User: The target is a DUF3291 domain-containing protein from Nostocales, possibly just one domain of it: MFFVSSTYIQLKSPLYIPLVMFYLLRTALQVERASGKLNIRYRYMDRKYWTLSLWQDEASMKAYRNQGVHRQVMPKLSKWSSEAGFVNWYQESAKLPDWQIVEKRMQETGRRQQFGHFAG

The starting design is a 93-residue minibinder: DDEETEEDAIAEVAAIMADESPEEKLEFILGLIVMTELFKKIFKDGGEISQDEFIDAFKTIYKKKKSKFPFDDDDDDDEIAEELEEIYKEALQ

In silico complex, binder last:
Amino acid sequence: MFFVSSTYIQLKSPLYIPLVMFYLLRTALQVERASGKLNIRYRYMDRKYWTLSLWQDEASMKAYRNQGVHRQVMPKLSKWSSEAGFVNWYQESAKLPDWQIVEKRMQETGRRQQFGHFAG
Amino acid sequence: DDEETEEDAIAEVAAIMADESPEEKLEFILGLIVMTELFKKIFKDGGEISQDEFIDAFKTIYKKKKSKFPFDDDDDDDEIAEELEEIYKEALQ
Repeated sequence: MFFVSSTYIQLKSPLYIPLVMFYLLRTALQVERASGKLNIRYRYMDRKYWTLSLWQDEASMKAYRNQGVHRQVMPKLSKWSSEAGFVNWYQESAKLPDWQIVEKRMQETGRRQQFGHFAG
Repeated sequence: DDEETEEDAIAEVAAIMADESPEEKLEFILGLIVMTELFKKIFKDGGEISQDEFIDAFKTIYKKKKSKFPFDDDDDDDEIAEELEEIYKEALQ
């Protein structure tokens, strides 16, 4: 069994795109040290940045998430985003799922969080 | 209605740079310029990329652009940073 983790963020403005991508790079460099990482892909569509990752187990993904740059970046991402979504599951395949499967899982069992940045 | 969001995004870049040395400012701004170019090449119309390909593409483009801005010279770093900042603002348009 292999652990799948996927997230998206929807940005408040296109002006945050280079900032988000820069922090994606910083987290990617941290992942070189992550035990149990198998594969990671990024996608941008419909104003959402998606991360899709495959791990040997959930503990490996959580160890990565709870340390280093990833832990420090999350408050900034919530500040720049209007919405985020998260979905996780186990699968028998050692291959990343197709994006259509990921989107369906996000819709059916994902957790979504809206970030209230009020101008008024 | 997004004018305040745009001002907030610009202010965020400025806040990140406020306590950086001139060299750190140059590296940060150049990185943002490279990321803007990567977005236009890879992601603009619904693209995707693996993490390894993303890292390699960044390193390749960053190295090429850095060779055109030799800011390891210790004079005029602040002027170079201002120039790169304007390039970045134009790239966002």

Where do they meet?

Advisor: The binder's helices lie against a helical stretch of the target running roughly from Pro14 to Glu32, while a short binder strand pairs with the target strand from Ile40 to Tyr44. Every structure and outcome here is computed, and none is measured. Each trial makes one substitution in the binder and is compared with the working design, the best so far.

User: Binder Leu32, in the second helix, rests on the target's Pro18, Leu19 and Phe22. How does arginine in place of Leu32 alter recognition?

Advisor: Predicted recognition worsens, so leucine stays. Arginine keeps only the contact with Pro18. This patch is nonpolar, and a charged side chain probably covers it poorly.

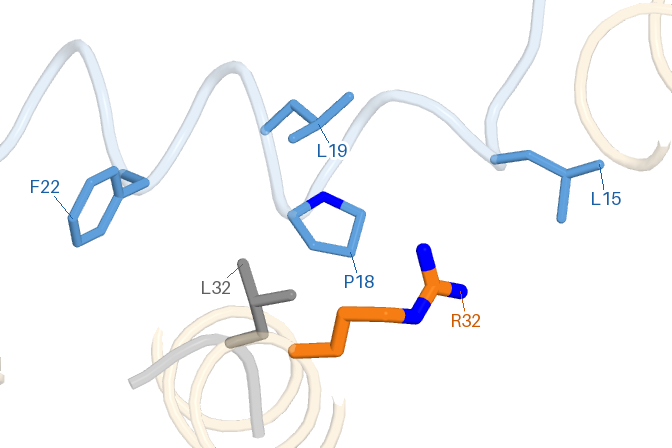
Arginine in place of Leu32, near target Leu15, Pro18, Leu19 and Phe22, with the old side chain gray, the new one orange and target residues blue. These views use one predicted model apiece and draw its polar contacts as dashes; a bond that most other predictions lack is treated as absent in the text.

User: Ile16, in the binder's first helix, only grazes the target's Leu19, Tyr23 and Lys76. Is methionine in place of Ile16 bad news for binding?

Advisor: It is predicted to be neither good nor bad, and is not kept. Methionine settles against Leu19 and Tyr23, but the closer contact brings no clear gain.

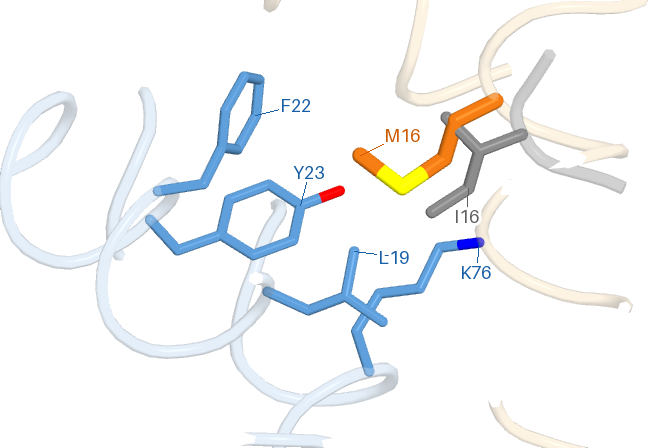
Methionine in place of Ile16, with target Leu19, Phe22, Tyr23 and Lys76.

User: Phe54, in the binder's third helix, sits against target Met21, Leu25 and Tyr42. Does valine in place of Phe54 hurt binding?

Advisor: Yes, it hurts predicted binding. Valine touches target Leu24 and Tyr42 but misses Met21 and Leu25. It is probably too small to fill the space between the target's helix and strand, so phenylalanine remains.

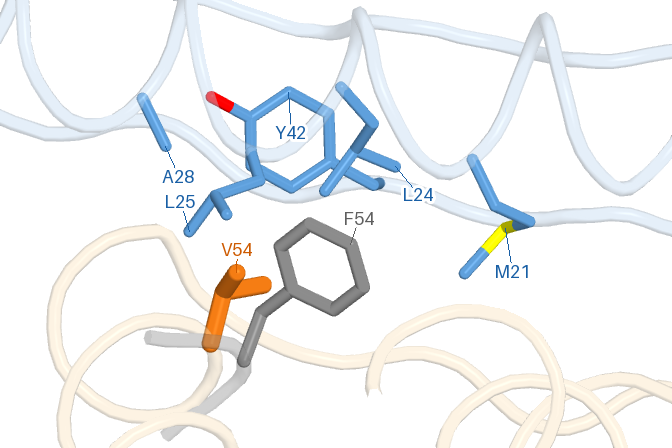
Valine in place of Phe54, with target Met21, Leu24, Leu25, Ala28 and Tyr42.

User: Ile49, on the binder's strand, hydrogen-bonds to target Tyr42 through the backbone and also leans against it. Any binding penalty from threonine in place of Ile49?

Advisor: None is predicted, and no bonus either, so isoleucine stays. Threonine preserves both interactions. Like isoleucine, it branches at the beta carbon, a shape that suits strands and may make it an adequate substitute.

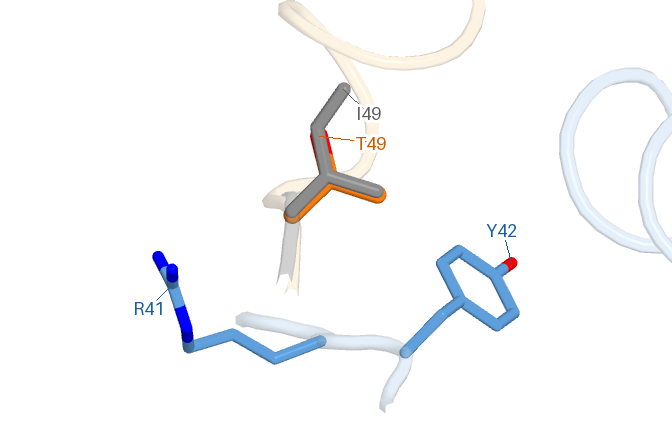
Threonine in place of Ile49, with target Arg41 and Tyr42.

User: How does leucine in place of Ile49, at that same contact with Tyr42, alter recognition?

Advisor: Modelled recognition worsens, and leucine is dropped. The backbone bond to Tyr42 survives, but the packing goes. Binder Gly47 and Gln51 also lose hydrogen bonds to target Tyr44 and Tyr42, respectively. Leucine's shape may unsettle the neighbouring strand pairing.

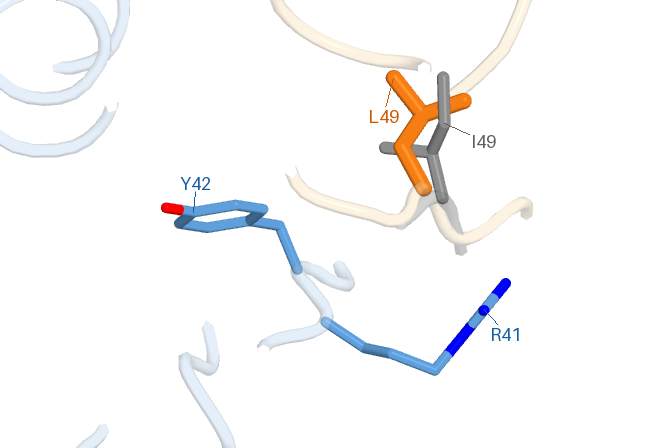
Leucine in place of Ile49, with target Arg41 and Tyr42.

User: Gly46, in the loop before the binder's strand, just brushes target Tyr44. Is arginine in place of Gly46 bad news?

Advisor: Yes, it is bad news for predicted binding, so glycine stays. Arginine brings a positive charge near the target's Arg41, and binder Ser50 loses its contact with that residue. Repulsion is a plausible cause, though the loop may also need glycine's flexibility.

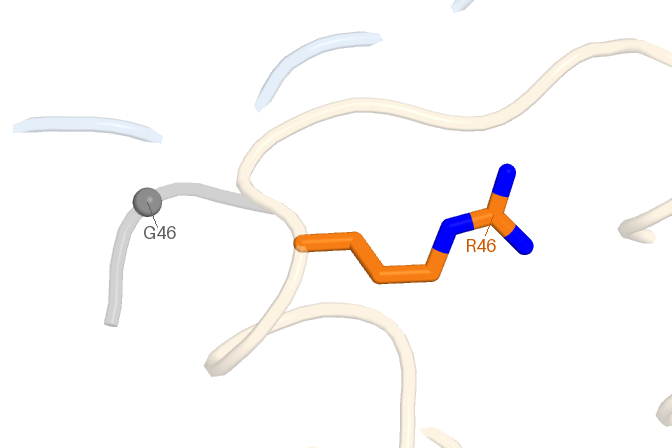
Arginine in place of Gly46, with the old binder laid onto the new pose and no target residue near enough to draw.

User: Binder Gln51, in the third helix, touches target Ala28, Ile40 and Tyr42. It hydrogen-bonds to Lys37 and Tyr42, and through its backbone to Ile40. Does lysine in place of Gln51 hurt?

Advisor: No, computed binding is essentially unchanged, and glutamine is retained. Lysine keeps the packing and backbone bond, reaches target Val31 and forms a salt bridge with Glu32. The hydrogen bonds to Lys37 and Tyr42 disappear, and binder Asp52 now sits near the like-charged Glu32, so gains and losses may cancel.

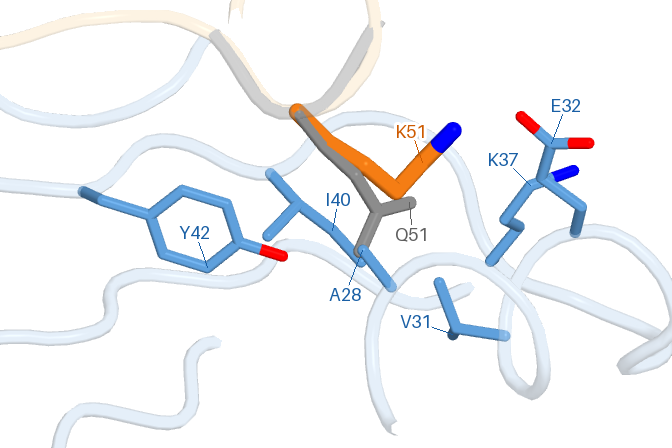
Lysine in place of Gln51, with target Ala28, Val31, Glu32, Lys37, Ile40 and Tyr42.

User: Met35, in the binder's second helix, lies on target Pro18, Met21, Phe22 and Leu25. Any penalty from leucine in place of Met35?

Advisor: None; it is a predicted bonus, and leucine enters the working design. It gives up Pro18 but holds Met21, Phe22 and Leu25. Being less flexible than methionine, it may fit this nonpolar surface at a smaller cost in lost motion. The first helix's contacts also shift, with binder Asp8 gaining a hydrogen bond to target Tyr16 and a salt bridge with Lys79, so the benefit may not be purely local.

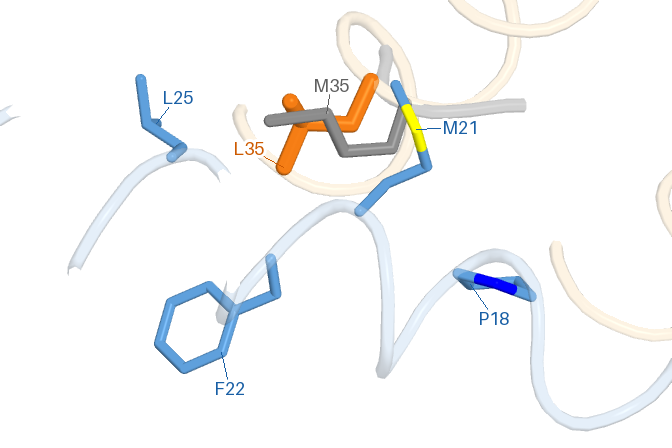
Leucine in place of Met35, with target Pro18, Met21, Phe22 and Leu25.

User: Glu12, in the binder's first helix, now contacts target Leu19 and Trp80 and forms a salt bridge with Lys76. How does lysine in place of Glu12 alter recognition?

Advisor: Recognition is predicted to worsen, so glutamate stays. Lysine abandons those partners and instead packs against and hydrogen-bonds to target Tyr16. A positive charge is probably unwelcome beside the target's Lys76 and Lys79.

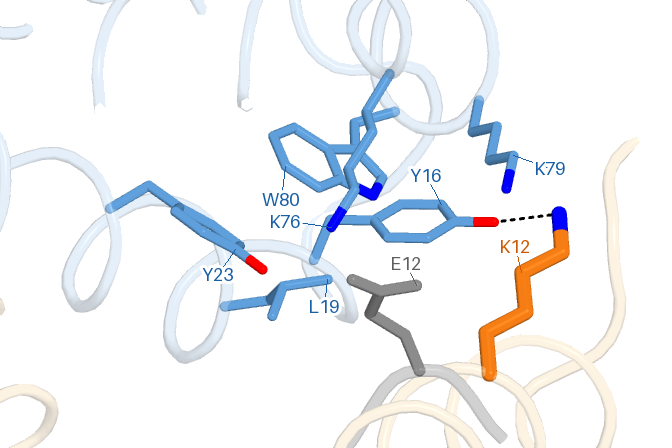
Lysine in place of Glu12, with target Tyr16, Leu19, Tyr23, Lys76, Lys79 and Trp80.

User: Binder Phe39, in the second helix, meets target Ile17, Met21, Tyr44 and Tyr49. Is glutamine in place of Phe39 bad news?

Advisor: It is neither good nor bad in the prediction, and is not adopted. Glutamine loses Tyr44, keeps the other contacts and adds a hydrogen bond to Tyr49. That bond, with new ones from the nearby binder loop, may make up for the missing ring.

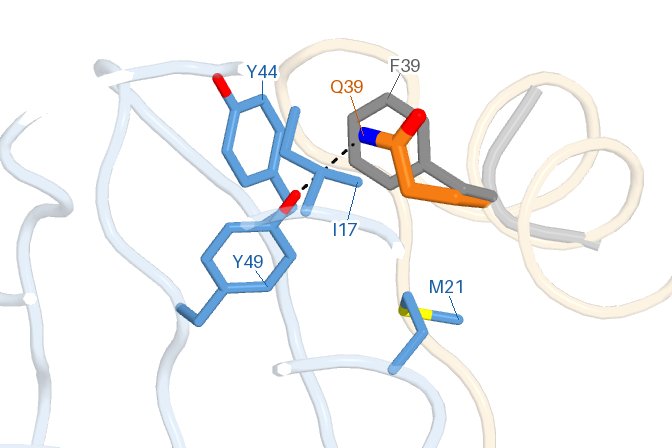
Glutamine in place of Phe39, with target Ile17, Met21, Tyr44 and Tyr49.

User: Leu26, also in the binder's second helix, has no lasting contact with the target. Does lysine in place of Leu26 hurt binding?

Advisor: No, predicted binding is about the same, and leucine stays. Lysine finds no steady partner either, as expected for a position outside the interface.

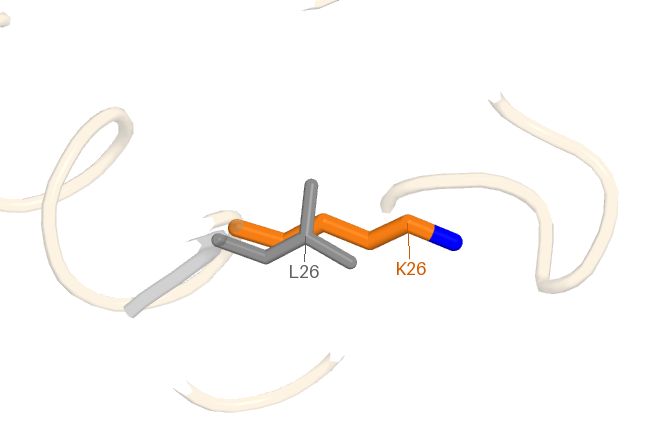
Lysine in place of Leu26, with no target residue near enough to draw.

User: Further along that helix, Leu38 makes only glancing contact with target Met21. Any penalty from isoleucine in place of Leu38?

Advisor: No penalty is predicted, and no bonus, so the working design stands. Isoleucine sits more firmly on Met21, but binder Ile16 and Phe43 lose touch with target Tyr23 and Leu24, respectively, which may offset the gain.

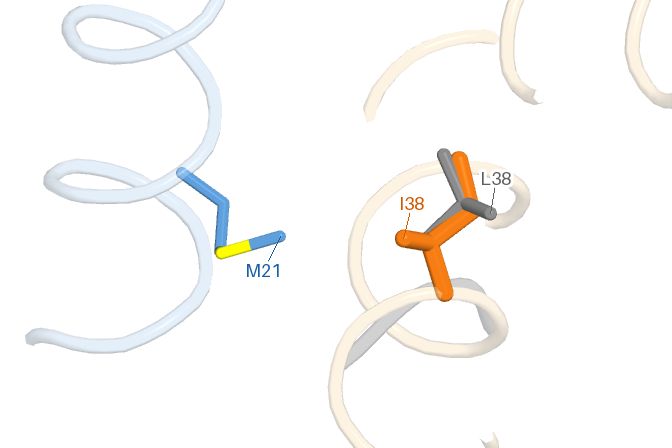
Isoleucine in place of Leu38, with target Met21.

User: Glu48, on the binder's strand, lies against target Arg41, Arg43 and Trp99, with a salt bridge to Arg41 and a hydrogen bond to Trp99. How does arginine in place of Glu48 alter recognition?

Advisor: Predicted recognition worsens sharply, and glutamate stays. The binder can no longer be placed reliably on the target, so there are no trustworthy new contacts to describe. The likely cause is that a salt bridge gives way to repulsion from the target's arginines.

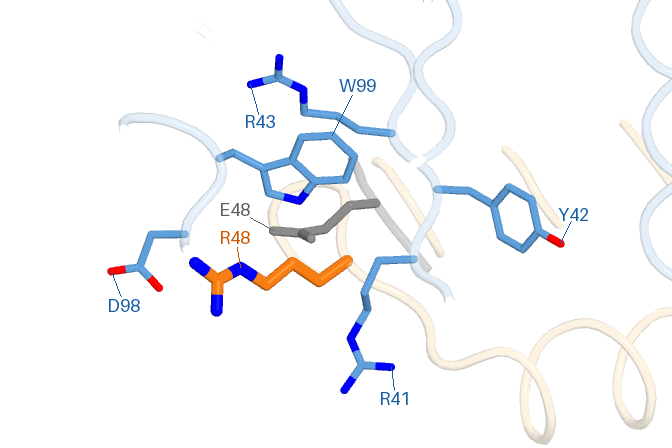
Arginine in place of Glu48, with target Arg41, Tyr42, Arg43, Asp98 and Trp99.

User: Binder Ile49 still has its backbone bond and packing with target Tyr42. Is methionine in place of Ile49 bad news?

Advisor: No, it is predicted to be neutral, and is not kept. Methionine retains the backbone bond and loses the packing, as leucine does, so neither that packing nor beta branching seems essential. The difference may be that methionine leaves the neighbouring hydrogen bonds intact, although the working design has also changed since the leucine trial.

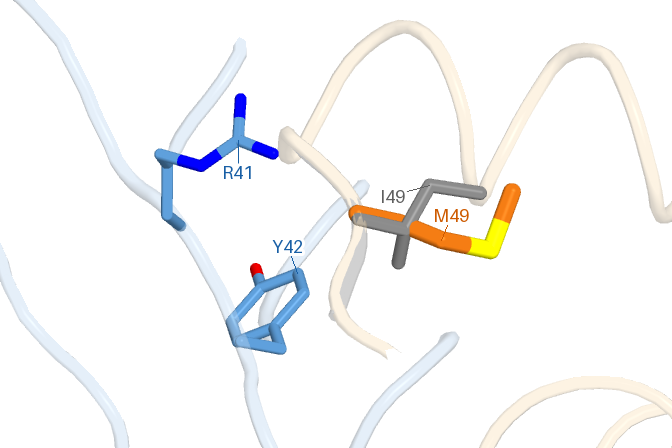
Methionine in place of Ile49, with target Arg41 and Tyr42.

User: Ala9, in the binder's first helix, now scarcely reaches target Leu15, Tyr16 and Leu19. Does valine in place of Ala9 hurt binding?

Advisor: No, it helps predicted binding, and valine joins Leu35 in the working design. It nestles against Tyr16 and Leu19, probably filling a small nonpolar gap that alanine leaves open.

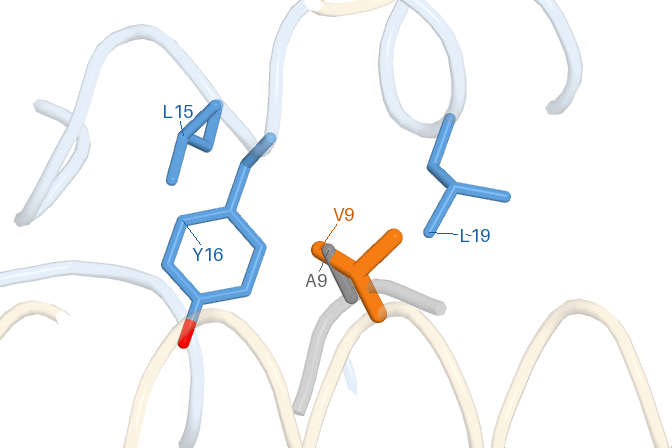
Valine in place of Ala9, with target Leu15, Tyr16 and Leu19.

User: Binder Glu12 now touches target Leu19, Tyr23, Lys76 and Trp80, with a hydrogen bond to Tyr23 and a salt bridge to Lys76. Any penalty from aspartate in place of Glu12?

Advisor: Yes, a predicted penalty, so glutamate remains. Aspartate forms a salt bridge with target Lys79 and a hydrogen bond to Trp80, but loses glutamate's packing and its bonds to Tyr23 and Lys76. Binder Asp8 also loses its salt bridge with Lys79. Taken with the lysine result, this suggests that both charge and reach matter here.

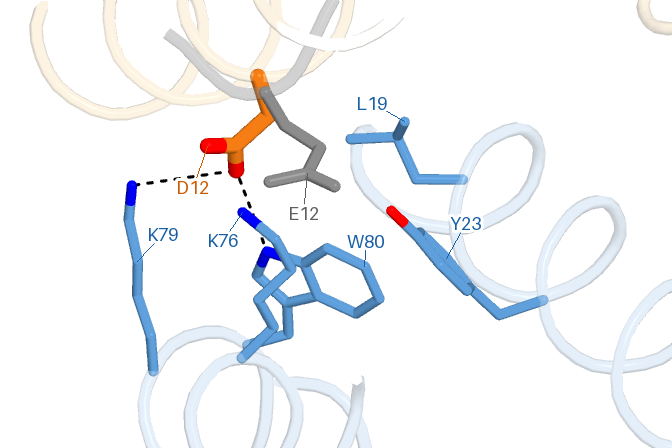
Aspartate in place of Glu12, with target Leu19, Tyr23, Lys76, Lys79 and Trp80.

User: Which design is best overall?

Advisor: The one with leucine in place of Met35 and valine in place of Ala9. It is predicted to be far better than the start, with a confidently modelled interface.

Its sequence is: DDEETEEDVIAEVAAIMADESPEEKLEFILGLIVLTELFKKIFKDGGEISQDEFIDAFKTIYKKKKSKFPFDDDDDDDEIAEELEEIYKEALQ

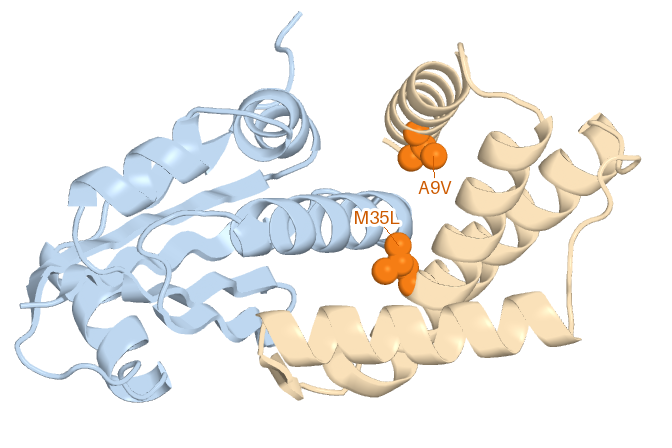
The final complex, with the target pale blue, the binder pale orange and the side chains that differ from the start as orange spheres.

User: What does this target want from a binder?

Advisor: The predictions favor nonpolar side chains of the right size along the target's helical stretch: binder Val9 against Tyr16 and Leu19, Leu32 against Pro18 and Phe22, Leu35 against Met21, Phe22 and Leu25, and a large ring at Phe54 reaching across to Tyr42. Extra contact alone is not enough, as binder positions 16 and 38 show.

They also favor glutamate at binder position 48, facing target Arg41 and Trp99, and at position 12, facing Lys76 and Tyr23, along with intact backbone pairing to target Ile40, Tyr42 and Tyr44. Binder positions 26, 39 and 51 tolerate the polar substitutions tried, and 49 accepts threonine or methionine.

They argue against positive charge at binder positions 12, 32, 46 and above all 48, against shorter side chains at 12 and 54, and against leucine at 49.